# Designing a minibinder against an AlpA family phage regulatory protein

This site on an AlpA family phage regulatory protein from Thermodesulfobacteriota poses a problem of mixed chemistry. A tryptophan and small nonpolar side chains lie among positive charges and a polar loop, and a 74-residue minibinder must accommodate them all. All structures and binding changes here are computational predictions, not measurements.

Target sequence: MQKQKQHQPTEAPPSPSPPATVNPKSLLRLPQVLELIPVSRSAWWAGVKSGLYPAPVKLSANVTCWRASDILEITEGSRHE

Starting binder: PSFEEFFSPEERRVYRMIRSIIRDFARKMGYKVPPEIEEKIIKELIKNYKEMSYEDIKDVAEANAFLELEAAQQ

The predicted pose of the binder on its target:
Amino acid sequence: MQKQKQHQPTEAPPSPSPPATVNPKSLLRLPQVLELIPVSRSAWWAGVKSGLYPAPVKLSANVTCWRASDILEITEGSRHE
Amino acid sequence: PSFEEFFSPEERRVYRMIRSIIRDFARKMGYKVPPEIEEKIIKELIKNYKEMSYEDIKDVAEANAFLELEAAQQ
Repeated sequence: MQKQKQHQPTEAPPSPSPPATVNPKSLLRLPQVLELIPVSRSAWWAGVKSGLYPAPVKLSANVTCWRASDILEITEGSRHE
Repeated sequence: PSFEEFFSPEERRVYRMIRSIIRDFARKMGYKVPPEIEEKIIKELIKNYKEMSYEDIKDVAEANAFLELEAAQQ
């Protein structure tokens, strides 16, 4: 993240980092959540059950997501703890 | 080719696969699995399995199991 120099004329430098523009009002599926919080799926569900991680939101019978704002609080809140 | 859509051999295999995912998840998380909840989850997933990868099916099955079984355990 250090040497971020954007010169858009021809080619942007490769940027393999996760996108910084996660909309806090959006919903994330589990693979997206795990990109931001790199734990195993088993560890994620154990944390959800224990209250360590936010509860999911069910959009439909086969769609379960997490609020991006809740996930971002975990990643940003770590600076206090 | 059969036009009976309720229990094709493929659907029976998918049914057993989802059931195994639910039971393995419940065992690891310490949940009991009421039969009606297990069947509810499987029947809903089977409606759309053809458009889902195995990992999609597993993610949905585990999420649905979490939500239903947490409500039932309380």

Initially, binder Phe25, Met29, Ala63 and Phe66 gather around target Trp45. Binder Asp59 pairs with target Arg41, while binder Glu44, Val60 and Asn64 meet the target loop at Ala61 and Asn62. Each round makes substitutions in the reference, the best binder so far.

## Round 1

Problem: Should the variant with E62Y and F66P bind the target worse than the reference?

Solution: Yes, it is predicted to bind far worse. In binder helix 4, Glu62 only grazes the target, but Phe66 rests against target Trp45, Val48, Lys49 and Pro56. The variant has no reliable pose. Proline plausibly disrupts the helix and removes that cover, though Tyr62 may contribute.

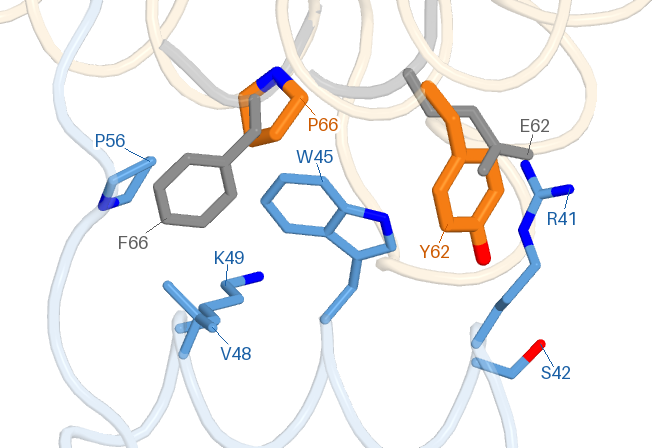
E62Y and F66P overlaid on the earlier pose near target Arg41 and Trp45, with old side chains gray, new ones orange and target residues blue. Each close-up shows one of several predicted models, with close polar atoms joined by dashes; the text counts only contacts that most of the models share.

## Round 2

Problem: Were the binder to carry V60I, how would it fare?

Solution: Likely better, and it becomes the reference. Both side chains, in helix 4, touch target Asn62, and isoleucine's extra carbon may fill the space better. Binder Lys58 also loses a close, like-charge approach to target Arg41, although binder Glu44 loses its backbone hydrogen bond to target Asn62.

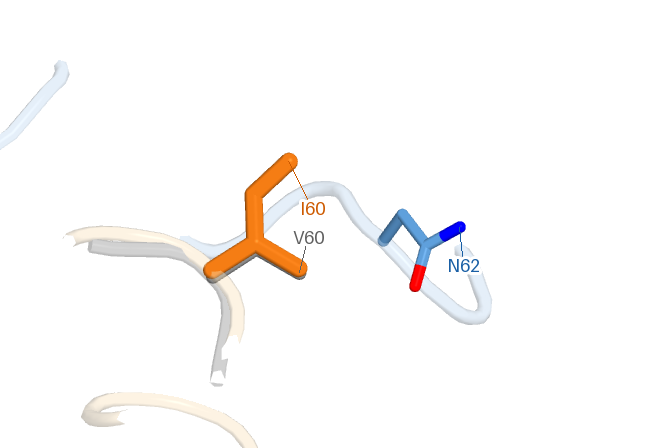
V60I beside target Asn62.

## Round 3

Problem: Consider E44K. Does it raise, lower or preserve binding?

Solution: It lowers predicted binding sharply. In binder helix 3, Glu44 lies against target Ala61, whereas Lys44 meets target Asn62. Binder Glu62 gains a salt bridge to target Arg41, but binder Lys58 crowds that arginine again. Added positive charge may suit this basic site poorly.

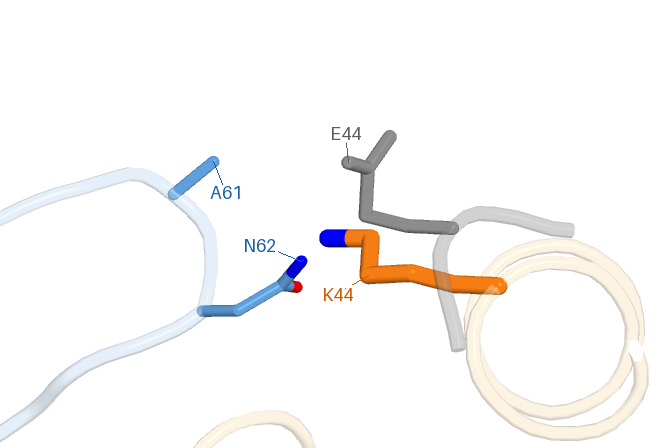
E44K beside target Ala61 and Asn62.

## Round 4

Problem: Should the L67T variant bind worse than the reference?

Solution: No, it is predicted to bind about the same, and Leu67 stays. This helix 4 leucine leans on target Lys58, which threonine hardly reaches. Binder Asp59 gains contact with target Pro31, while binder Lys58 nears target Arg41. The leucine's contact seems to matter little.

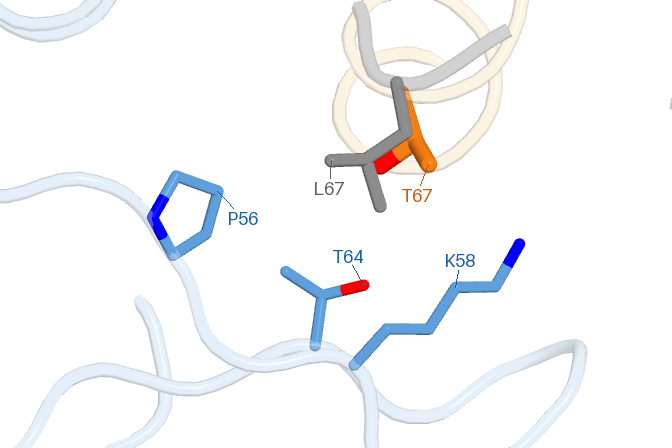
L67T near target Pro56, Lys58 and Thr64.

## Round 5

Problem: With I60D and F66Q, how would the binder fare?

Solution: Likely far worse. Binder Ile60 meets target Asn62, and binder Phe66 covers the patch around target Trp45. With both made polar, no dependable pose emerges. Lost nonpolar packing is a reasonable explanation, but the two effects cannot be separated.

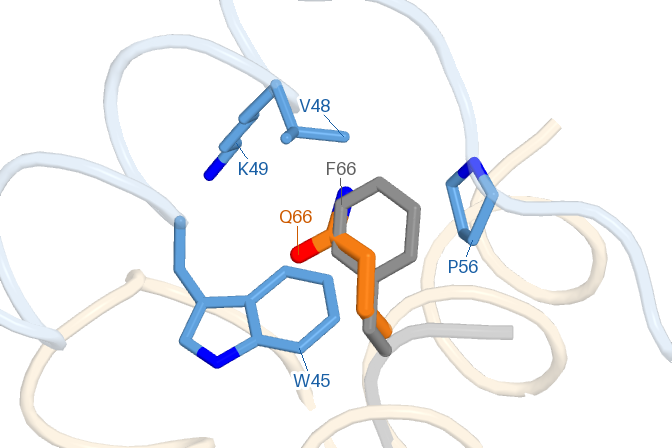
F66Q near target Trp45, Val48, Lys49 and Pro56.

## Round 6

Problem: Consider Y31W with L45I. Does the pair raise, lower or preserve binding?

Solution: It raises predicted binding, and both are carried forward. In a binder loop, Trp31 replaces tyrosine against target Lys49, perhaps offering the lysine a broader aromatic face. In binder helix 3, Ile45 only brushes target Asn62, as leucine does. Binder Glu44 regains its backbone hydrogen bond, while binder Met29 leaves target Ala46. Neither substitution can claim sole credit.

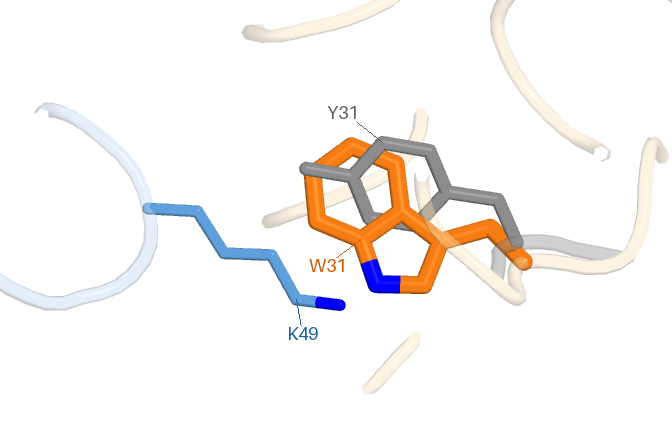
Y31W beside target Lys49.

## Round 7

Problem: Should the variant with I60F and A63G bind worse?

Solution: Yes, far worse in the model. Binder Phe60 still touches target Asn62, but Gly63 largely gives up alanine's contacts with target Trp45 and Thr64, and binder Glu44 leaves target Ala61. Glycine may leave a gap and loosen helix 4, or the ring may crowd the target loop.

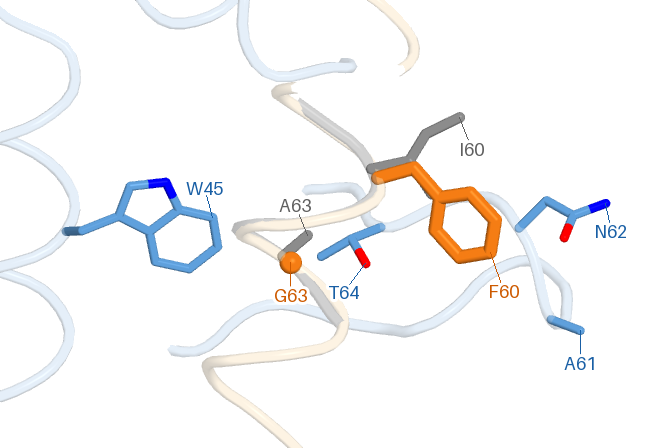
I60F and A63G near target Trp45, Ala61, Asn62 and Thr64.

## Round 8

Problem: Were the binder to carry N64Q, how would it fare?

Solution: Likely far worse. From helix 4, Asn64 hydrogen-bonds to target Asn62 and the backbone of target Ala61. Glutamine keeps the backbone bond but trades target Asn62 for Thr64. The shorter amide seems to fit this loop more precisely.

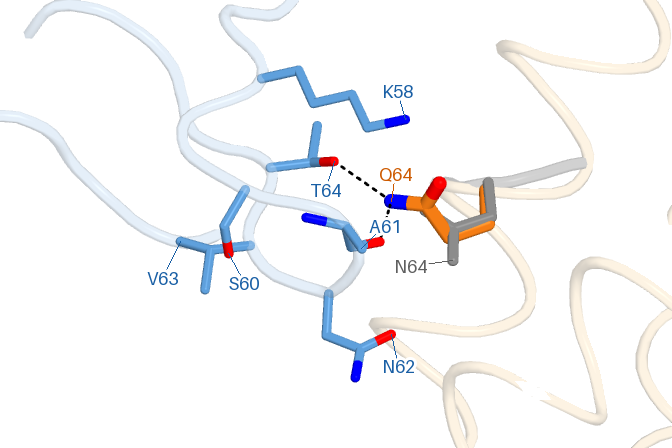
N64Q near target Ala61, Asn62 and Thr64.

## Round 9

Problem: Consider K58R with I60L. Is binding raised, lowered or preserved?

Solution: Predicted binding falls. In binder helix 4, Arg58 keeps lysine's like-charge contact with target Arg41, and Leu60 still meets target Asn62. However, binder Glu44 and Asn64 lose hydrogen bonds to target Asn62 and Ala61, respectively, which may explain the decline.

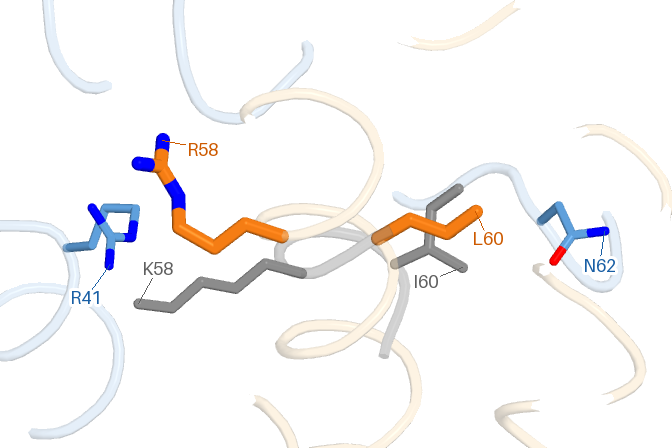
K58R and I60L near target Arg41 and Asn62.

## Round 10

Problem: Should the variant with E62M and Q73N bind worse?

Solution: No, it is expected to bind better, and it becomes the reference. Binder position 62 exchanges a salt bridge with target Arg41 for packing against target Trp45, whose ring suits methionine's flexible, nonpolar chain. Position 73, late in helix 4, makes no lasting contact either way, so Met62 is the likelier cause.

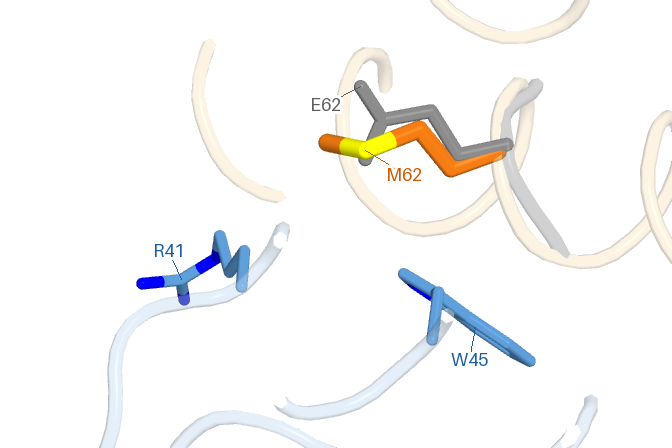
E62M near target Arg41 and Trp45.

## Round 11

Problem: Carrying E44R and F66W, how would the binder fare?

Solution: Likely far worse. Binder Glu44 holds the target loop and binder Phe66 touches target Trp45, Val48 and Lys49, but the variant cannot be placed with confidence. Arginine repeats the charge reversal of round 3, and tryptophan may be too bulky; either could be responsible.

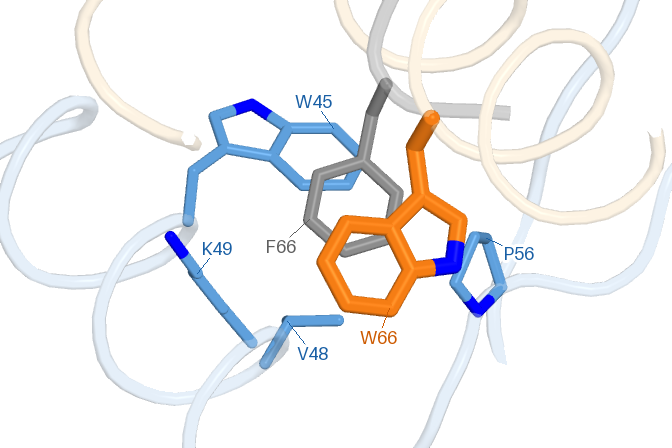
F66W near target Trp45, Val48, Lys49 and Pro56.

## Round 12

Problem: Consider D59A. Does it raise, lower or preserve binding?

Solution: It greatly lowers predicted binding. Asp59, in binder helix 4, lies against target Arg41 and forms a salt bridge with it. Alanine cannot pair with that charge, and no trustworthy pose remains, suggesting that the bridge anchors the binder.

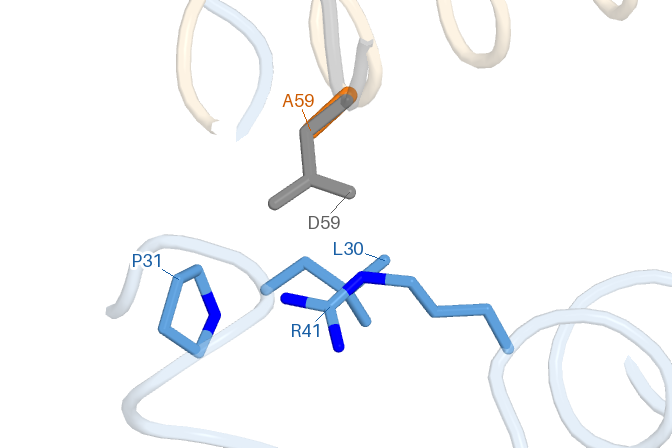
D59A overlaid on the earlier pose near target Leu30, Pro31 and Arg41.

## Round 13

Problem: Should the M62E variant bind worse than the reference?

Solution: Yes, the prediction is worse. Binder Met62 packs against target Trp45, while the restored glutamate only skims that ring and target Arg41. Because binder Asn73 remains, this isolates the methionine and supports its role in round 10.

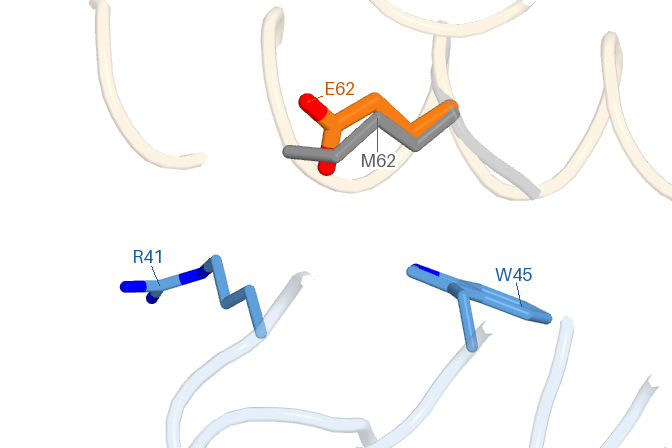
M62E near target Arg41 and Trp45.

## Round 14

Problem: Were the binder to carry M29I, how would it fare?

Solution: Likely worse. In binder helix 2, both residues touch target Trp45 and Lys49 and make a backbone hydrogen bond to that lysine. The contacts do not explain the loss, though an unbranched chain may fit more easily.

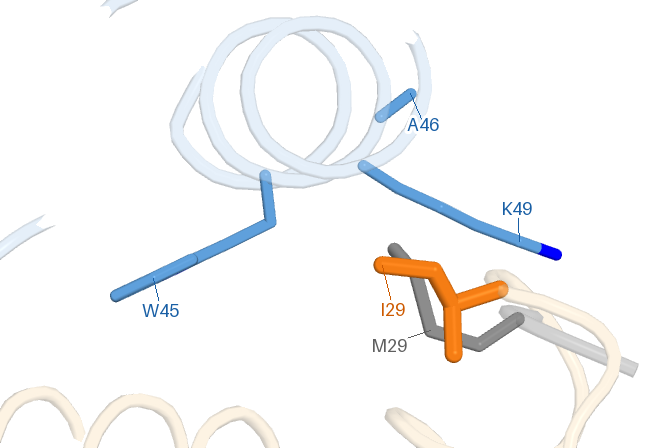
M29I near target Trp45, Ala46 and Lys49.

## Round 15

Problem: Consider I60L alone. Is binding raised, lowered or preserved?

Solution: Predicted binding drops steeply. Leucine still touches target Asn62, but binder Glu44 and Asn64 lose their hydrogen bonds to the target loop, echoing round 9. Isoleucine and valine branch next to the backbone, a shape that may help seat this loop.

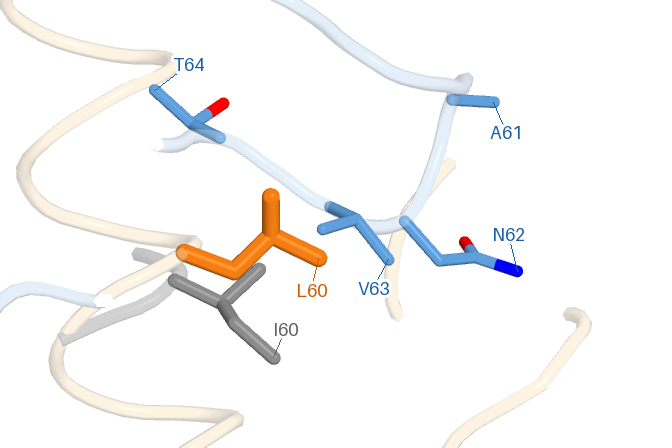
I60L near target Ala61 and Asn62.

## Round 16

Problem: Should the I60H variant bind worse than the reference?

Solution: Yes, it is modelled as far worse. Histidine keeps contact with target Asn62 and adds a hydrogen bond to its backbone, but binder Glu44 and Asn64 both lose theirs to that residue. The new bond apparently cannot make up for a disturbed fit.

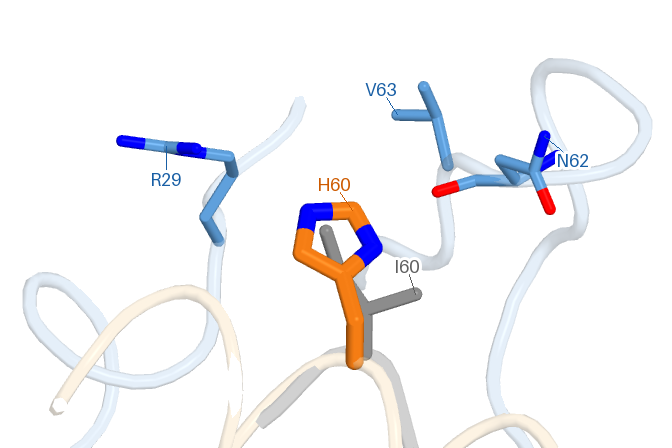
I60H near target Arg29, Asn62 and Val63.

## Round 17

Problem: With M52L and N64Y, how would the binder fare?

Solution: Likely far worse. Met52, in a binder loop, touches target Asn62, whereas leucine makes no lasting contact. Binder Tyr64 rests on target Ala61 without asparagine's hydrogen bonds. Binder Met29 regains target Ala46, but both substitutions plausibly weaken the hold on the loop.

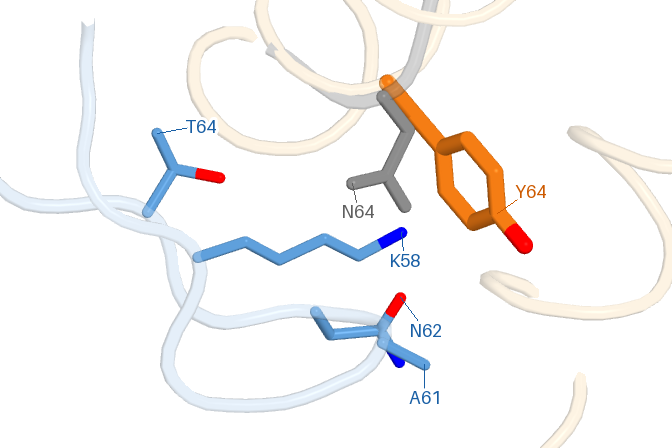
N64Y near target Lys58, Ala61, Asn62 and Thr64.

## Round 18

Problem: Consider F25Y with M29Y. Does the pair raise, lower or preserve binding?

Solution: It lowers predicted binding greatly. From binder helix 2, Phe25 and Met29 both press on target Trp45, and the double tyrosine variant has no convincing pose. Extra bulk or buried hydroxyls may be at fault, but neither substitution is tested alone.

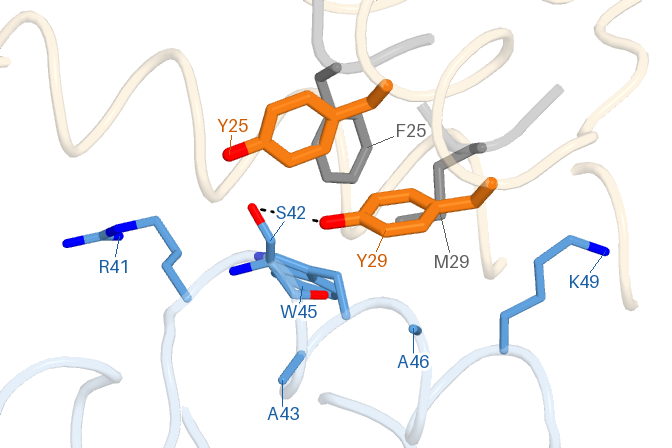
F25Y and M29Y near target Trp45, Ala46 and Lys49.

## What the predictions favor

The best design comes from round 10 and carries Y31W, L45I, V60I, E62M and Q73N. It is predicted to bind far better than the start, with a confidently modelled interface.

Final binder: PSFEEFFSPEERRVYRMIRSIIRDFARKMGWKVPPEIEEKIIKEIIKNYKEMSYEDIKDIAMANAFLELEAANQ

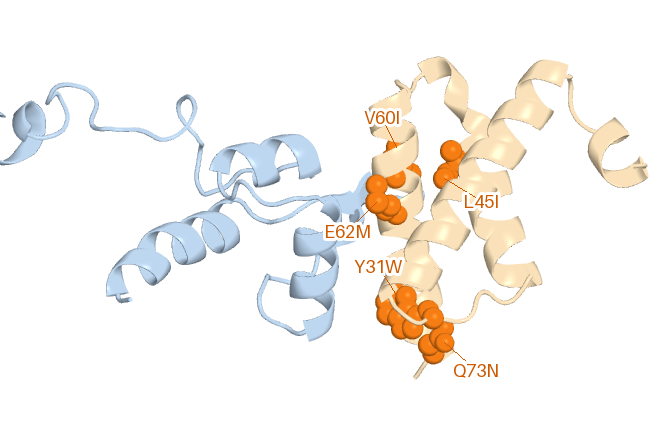
The final complex, with the target pale blue, the binder pale orange and side chains that differ from the start as orange spheres.

Around target Trp45, the predictions favor nonpolar cover from binder Phe25, Met29, Met62, Ala63 and Phe66, with Trp31 against target Lys49. The two methionines have direct support; the others are varied only in pairs. At target Arg41, they favor an acidic partner, binder Asp59.

At the target's Ala61 and Asn62 loop, they favor branched Ile60, the short amide of Asn64 and acidic Glu44, with Met52 alongside. Binder position 67 appears more tolerant.

The predictions argue against a positive charge at binder position 44, removing the acid at 59, leucine or a ring at 60, and longer side chains at 64. Even conservative substitutions can be costly here, so check what each does to its neighbours' hydrogen bonds.